User: How can a small helical binder cover a surface that mixes greasy strand residues with charged helices, keeping water off the former while accommodating the latter? The target is dynein light chain roadblock.

Target: MSGYEAEETIKRIKSHKGVQAVLIVNNDGVPIYSSTSDEEFAIDHAALISQLAAKAKSTIRTLDPTNDMTFLRIRSKKHEIMIAPDKEYALIVIQNPNAGTDAEITELA

Starting binder: SSYEEDIREMARGVSSPTFRRQLHDVLFEEAEEDPRARRFLLRILRNSGEEEFYREFLRRFGLSQ

Structure prediction before any mutation:
Amino acid sequence: MSGYEAEETIKRIKSHKGVQAVLIVNNDGVPIYSSTSDEEFAIDHAALISQLAAKAKSTIRTLDPTNDMTFLRIRSKKHEIMIAPDKEYALIVIQNPNAGTDAEITELA
Amino acid sequence: SSYEEDIREMARGVSSPTFRRQLHDVLFEEAEEDPRARRFLLRILRNSGEEEFYREFLRRFGLSQ
Repeated sequence: MSGYEAEETIKRIKSHKGVQAVLIVNNDGVPIYSSTSDEEFAIDHAALISQLAAKAKSTIRTLDPTNDMTFLRIRSKKHEIMIAPDKEYALIVIQNPNAGTDAEITELA
Repeated sequence: SSYEEDIREMARGVSSPTFRRQLHDVLFEEAEEDPRARRFLLRILRNSGEEEFYREFLRRFGLSQ
């Protein structure tokens, strides 16, 4: 893995329309990375979303013990939240799919 | 979509100690320019138990917390 891989990957994710934050959490829901310096936002989302993801993982395994959750997408009125768990960590991306996206599309046209 | 693939690819990378070291480097760079980022980095390092990076933080920013 090159010395630039993490930074470039973060930049690619952040360049998608409407991305507000990229978080990485450990098994306890504690942030180990945050693209935003808004502490309350990051800590609250990490804790609550980690708890929800843990329940979703348990639900999938209970329904089918040979299965594993690999990706969870939650769409709400104002946001889309994506959770990709891997081993003892999880990546969380919070996106506003509506307001920022429309403005960016119009500017590029 | 390439968006979901980028997210999954990053998630798989996080288990690599080298990748996590790179993440800390990004955070340190942001902390040099933004006091809010610096304060949050201190909290991240203390709460996550990253002892080596916590000591590096103190060496680099010891006069501002």

Expert: The starting design uses three helices. Helix 1 lies across target I13, F71, M82 and L91, helix 2 meets target A6, Y33 and Y89, and helix 3 reaches target I32, E39 and I43. All structures and outcomes here are computed predictions, plausible but untested by experiment.

User: Each step changes the binder and is compared with the current lead, the best design so far. What happens with A11->K in helix 1 and D34->W in a loop?

Expert: The pair is expected to reduce affinity sharply. Binder A11 rests on target A84 and binder D34 grazes target S37, but the variant cannot be placed reliably. A long, charged lysine may not fit alanine's space, though tryptophan could also be responsible. The starting design stays.

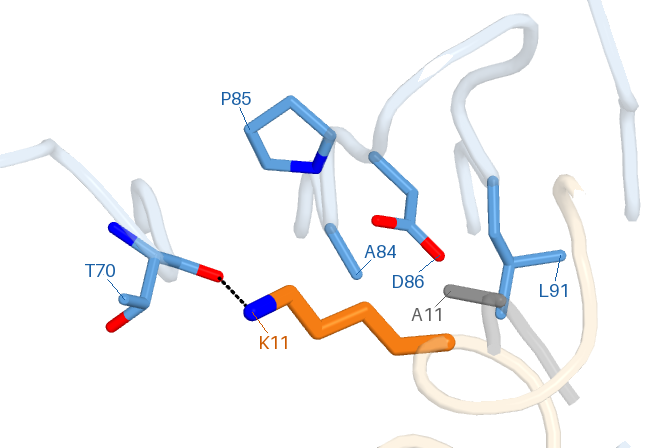
A11->K near target A84, D86 and L91, with the old side chain gray, the new one orange and target residues blue. These views use one predicted model apiece and draw its polar contacts as dashes; a bond that most other predictions lack is treated as absent in the text.

User: What about F19->Y in helix 2?

Expert: This is expected to enhance affinity, and it becomes the current lead. The ring keeps its contact with target A6 and adds target E5, while binder D6 gains target I13. Tyrosine's hydroxyl plausibly suits this polar edge while preserving the aromatic packing.

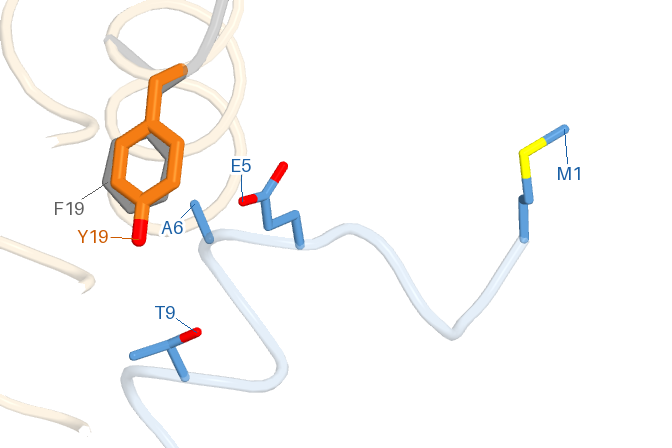
F19->Y beside target E5, A6 and T9.

User: And Y3->F with E4->M, both in helix 1?

Expert: Predicted affinity hardly moves, so neither is kept. Phenylalanine retains target H16, V19, M82 and Q95 and adds I13, and methionine lies against target R73 as well as F71. Binder I7, however, loses target F71 and M82, which may offset those gains.

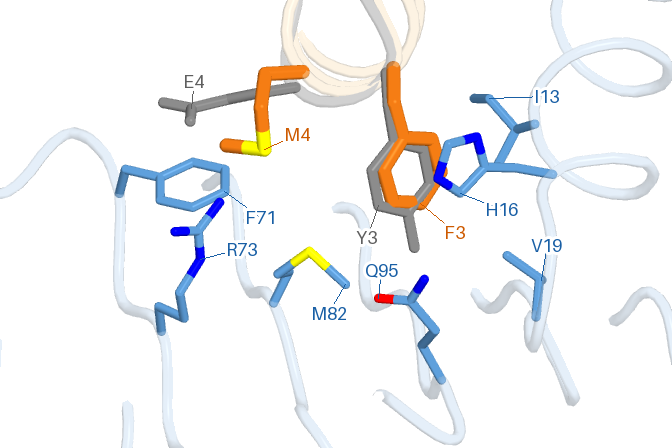
Y3->F and E4->M among target I13, H16, F71, R73 and M82.

User: What does R39->G do in helix 3?

Expert: It is expected to leave affinity about the same, and the current lead stands. The arginine only brushes target E39, and glycine makes no lasting contact. Binder R43 shifts its packing from target I43 to E39, perhaps compensating.

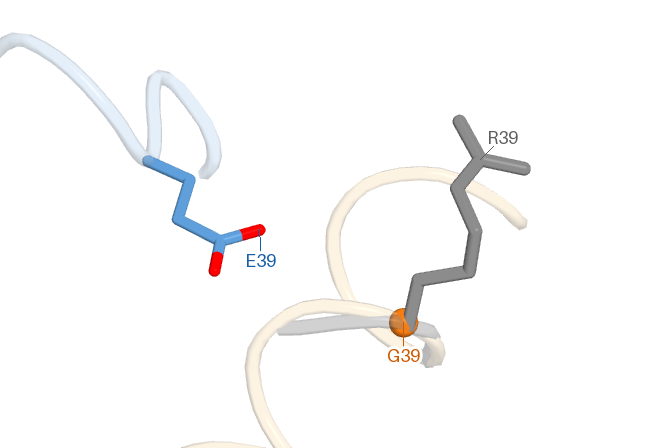
R39->G near target E39.

User: How do Y3->K in helix 1 and R36->E in helix 3 fare?

Expert: No real change in affinity is expected, and neither carries forward. Lysine gives up target V19 but still lies along H16 and M82 and hydrogen-bonds to Q95, so its hydrocarbon stem may partly substitute for the ring. Glutamate loosens the contact with target S37, while binder R39 gains a salt bridge to target E39.

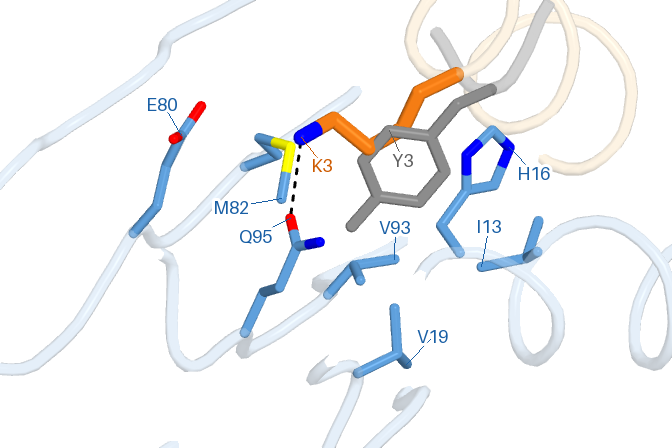
Y3->K among target H16, V19, M82 and Q95.

User: What follows from R20->M in helix 2?

Expert: This replacement is expected to reduce affinity greatly, so arginine stays. Arginine lies against target Y89, whereas methionine meets target I32 instead. A flat, charged guanidinium group can both stack on tyrosine and donate hydrogen bonds, which may be why a greasy chain is a poor substitute.

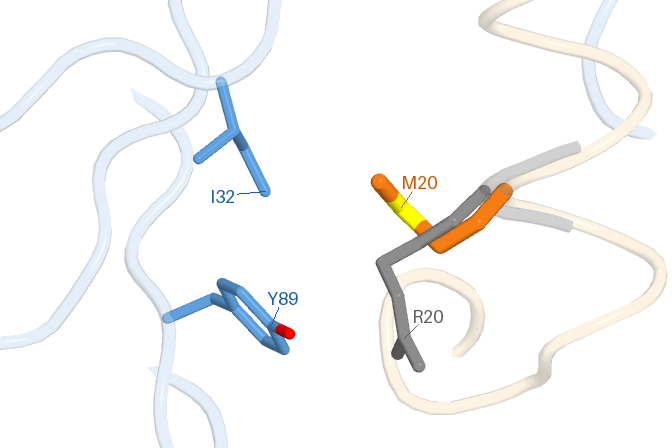
R20->M with target I32 and Y89.

User: And D6->I in helix 1 with E30->P in helix 2?

Expert: A large loss of affinity is expected, and both are dropped. Binder D6 forms a salt bridge with target R12 and touches I13, while binder E30 skims target S34. The variant has no dependable bound arrangement. Losing the charge pair could matter, as could putting proline in a helix.

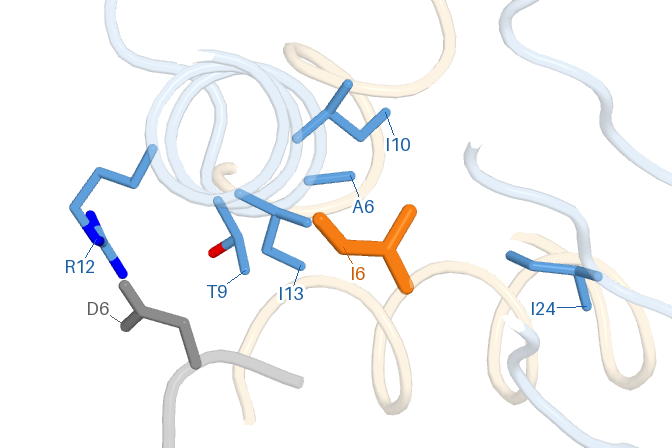
D6->I, laid onto the earlier design's pose, near target T9, R12 and I13.

User: What about E9->R in helix 1 with I44->M in helix 3?

Expert: Together they are expected to enhance affinity, and both join Y19 in the current lead. Isoleucine touches only target I32, while the longer, flexible methionine spans P31, I32 and Y33. Binder position 9 trades a salt bridge with target R12 for a nearby like charge. The wider packing may outweigh that repulsion, but this step isolates neither replacement.

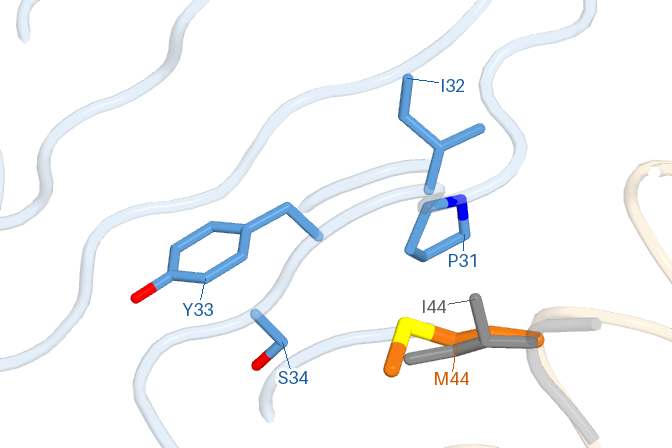
I44->M beside target P31, I32 and Y33.

User: How does L27->I in helix 2 compare?

Expert: It is expected to reduce affinity steeply, so leucine remains. Both side chains touch target Y33, so that contact does not explain the result. Branching nearer the backbone may shift the helices: despite new contacts elsewhere, binder D6, M10 and L23 lose their packing against target R12, I13 and A6, respectively.

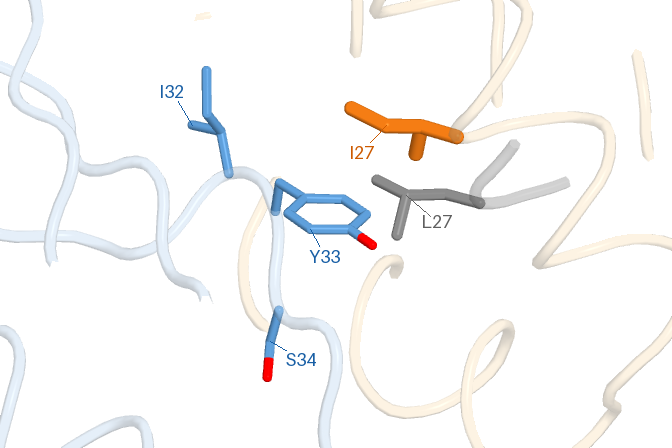
L27->I beside target I32, Y33 and S34.

User: What does Y3->F do alone?

Expert: Expected affinity is essentially unchanged, and tyrosine is retained. The ring keeps its neighbors and again adds target I13, suggesting that neither the hydroxyl nor the added contact is decisive.

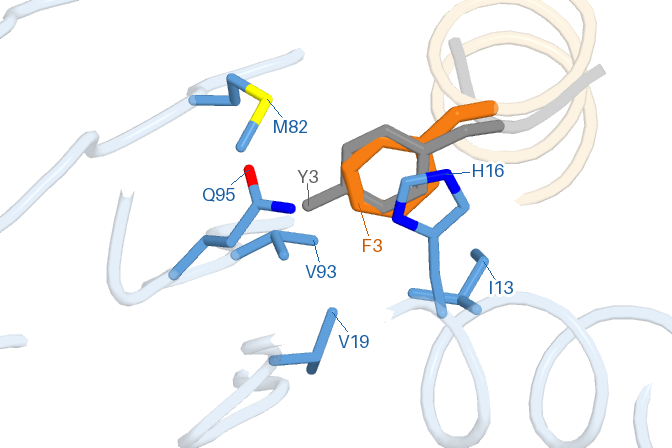
Y3->F among target I13, H16, V19, M82 and Q95.

User: And V14->A in helix 1 with S15->A in the following loop?

Expert: Predicted affinity falls a long way, and the pair is discarded. Alanine at binder position 14 keeps target Y89 but no longer reaches I24, possibly leaving a gap. Binder position 15 loses a faint contact with target Y89, and binder R20 loses its hydrogen bond to that tyrosine while pairing with target E88. Either replacement could contribute.

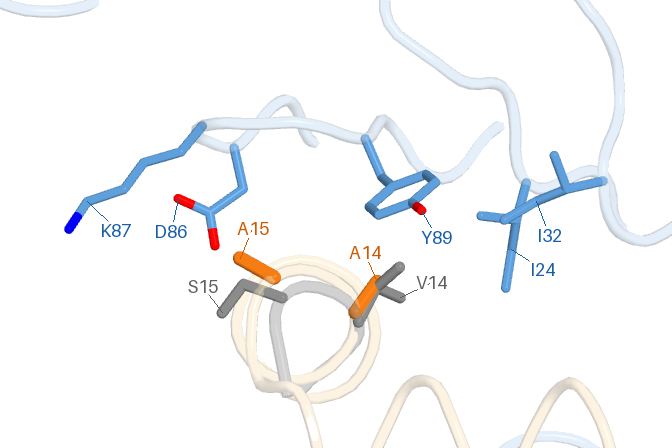
V14->A and S15->A near target I24, D86, K87 and Y89.

User: What if Y3->F comes with H24->F in helix 2?

Expert: Affinity is expected to hold roughly level, leaving the current lead in place. Binder F3 adds target I13 as before. Binder H24 has no stable partner, and F24 only grazes target I32, probably burying little surface. Meanwhile, binder L23 loses target I10 and I24.

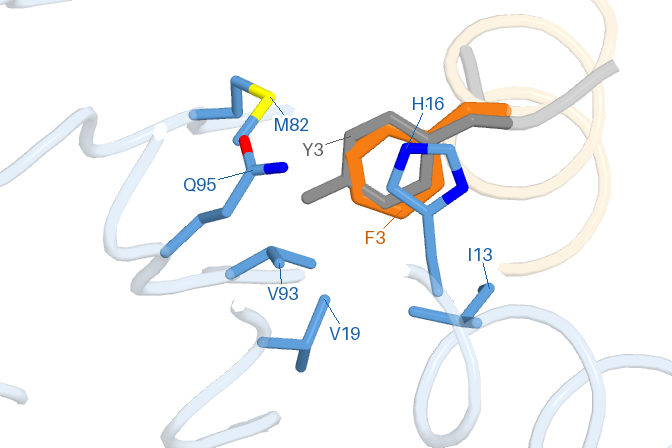
Y3->F with target I13, H16, V19 and M82.

User: How about V14->Y in helix 1 and L27->K in helix 2?

Expert: These are expected to reduce affinity severely and are not kept. Tyrosine adds target I32 to I24 and Y89, and lysine keeps target Y33 while hydrogen-bonding to the backbone of S34. However, binder R20 loses its hydrogen bond to target Y89. Crowding by the ring, or the cost of partly burying a charge, may outweigh the new contacts.

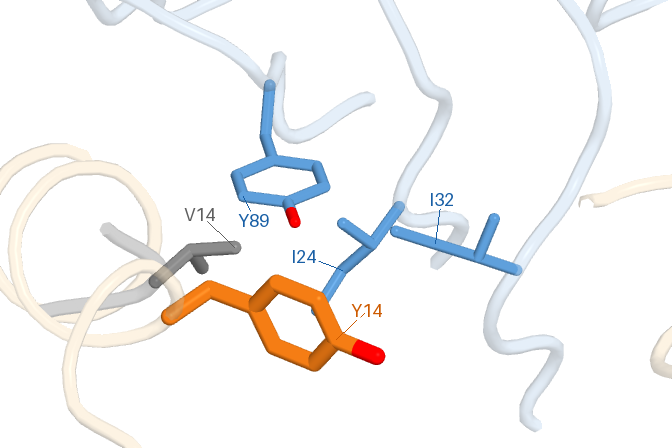
V14->Y among target I24, I32 and Y89.

User: What comes of R36->T and M44->D in helix 3?

Expert: The expected result is much lower affinity, so the current lead stays. Binder R36 touches target S37, and binder M44 covers target P31, I32 and Y33, but the variant finds no trustworthy placement. Since position 36 tolerates glutamate in an earlier pair, the likelier cause is aspartate's charge against a nonpolar patch.

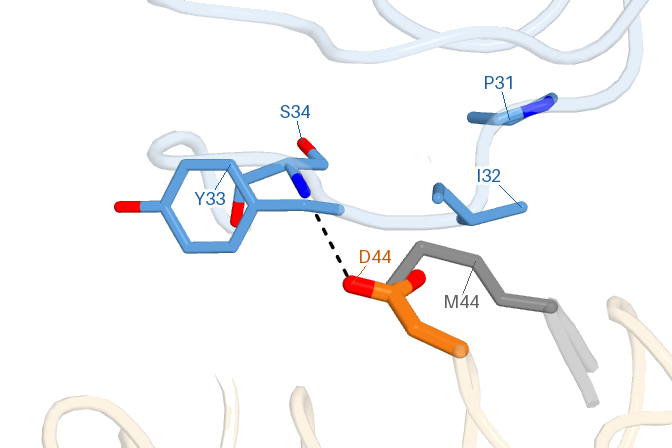
M44->D near target P31, I32 and Y33.

User: And M10->Q in helix 1 with S48->L in helix 3?

Expert: This step is expected to reduce affinity, and neither replacement is adopted. Glutamine keeps target T9 and L91 but loses methionine's contacts with I10, I13 and I24. Leucine settles against target V30 and I32, which serine only skims. A polar amide in a greasy hollow is the more plausible liability, though it is not tested alone.

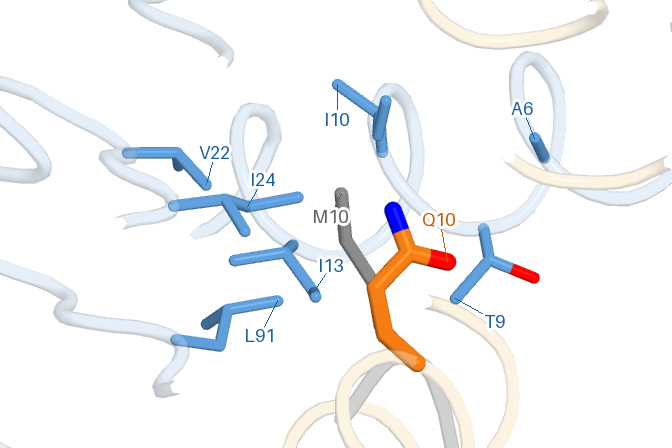
M10->Q among target T9, I10, I13, I24 and L91.

User: What about R8->E in helix 1 with E29->D in helix 2?

Expert: Little difference in affinity is predicted, so the current lead is unchanged. Binder position 8 touches target F71 with either charge, suggesting that the side chain's stem makes the contact. The shorter aspartate withdraws from the like charge of target E7, but any relief may be offset by losses elsewhere, including binder R20's hydrogen bond to target Y89.

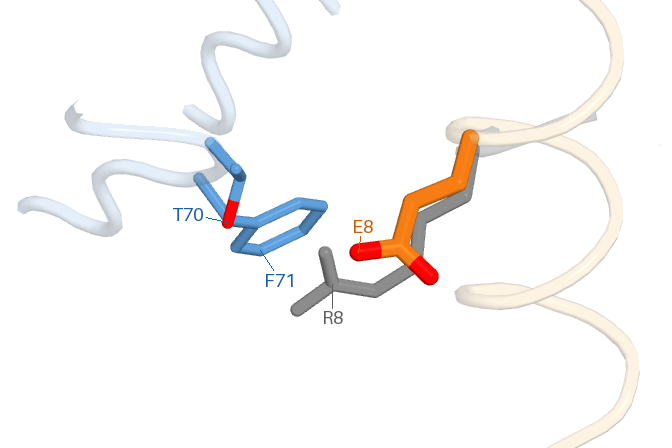
R8->E beside target T70 and F71.

User: How do L23->M and E30->L in helix 2 fare?

Expert: They are expected to reduce affinity drastically, and both are set aside. Binder L23 nestles among target A6, I10, I24 and Y33, whereas binder E30 hardly reaches target S34. The variant's position is too uncertain to assign contacts. Methionine may fit less snugly, but both pairs that replace E30 fare badly, so that residue may matter too.

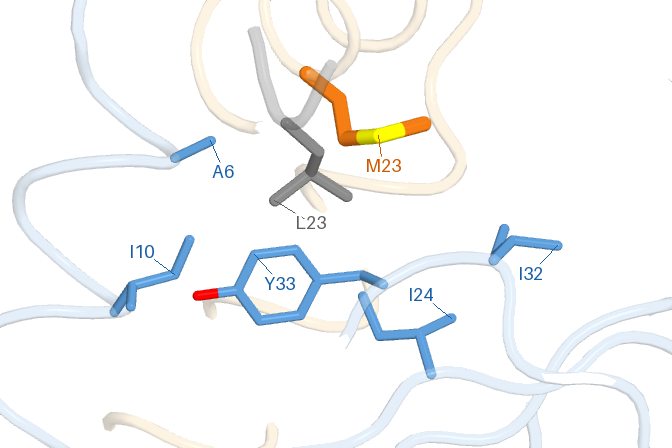
L23->M, laid onto the earlier design's pose, among target A6, I10, I24 and Y33.

User: Which design comes out best overall?

Expert: The one carrying E9->R, F19->Y and I44->M. Its interface is modelled with confidence, and the replacements together are expected to enhance affinity over the start.

Final binder: SSYEEDIRRMARGVSSPTYRRQLHDVLFEEAEEDPRARRFLLRMLRNSGEEEFYREFLRRFGLSQ

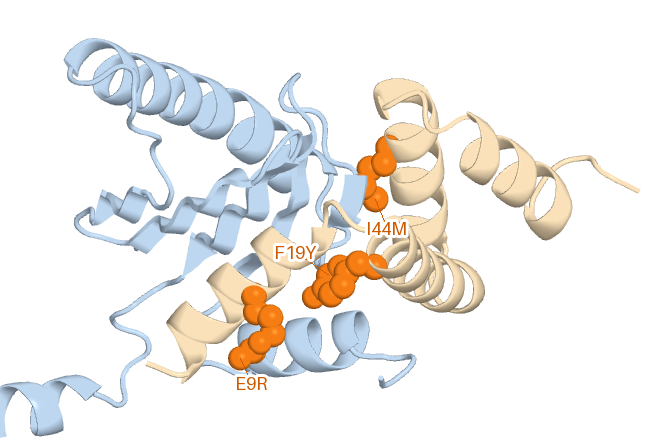
The final complex, with the target pale blue, the binder pale orange and side chains that differ from the start as orange spheres.

User: So what does this target want from a binder?

Expert: The predictions favor a closely fitted nonpolar center. Binder I7 and M10 cover the region around target I13 and L91, binder V14 and L23 meet target I24, and binder L27 and M44 meet target Y33. Shape appears to matter as much as greasiness, since even isoleucine is a poor substitute for L27. Support for the other central residues comes from contacts or paired replacements.

Around that center, they favor tyrosine at binder position 19 beside target E5 and A6, and arginine at binder position 20 against target Y89, each supported by a single replacement. The best design also keeps binder D6 paired with target R12, and binder F40 and R43 against target E39 and I43. Binder positions 3, 4, 8, 24, 29, 36 and 39 appear more forgiving.

With the caution that paired replacements share the blame, the predictions argue against charge at binder positions 11, 27 and 44, a polar side chain at 10, a much smaller or larger one at 14, methionine at 23, and removing the acids at 6 and 30.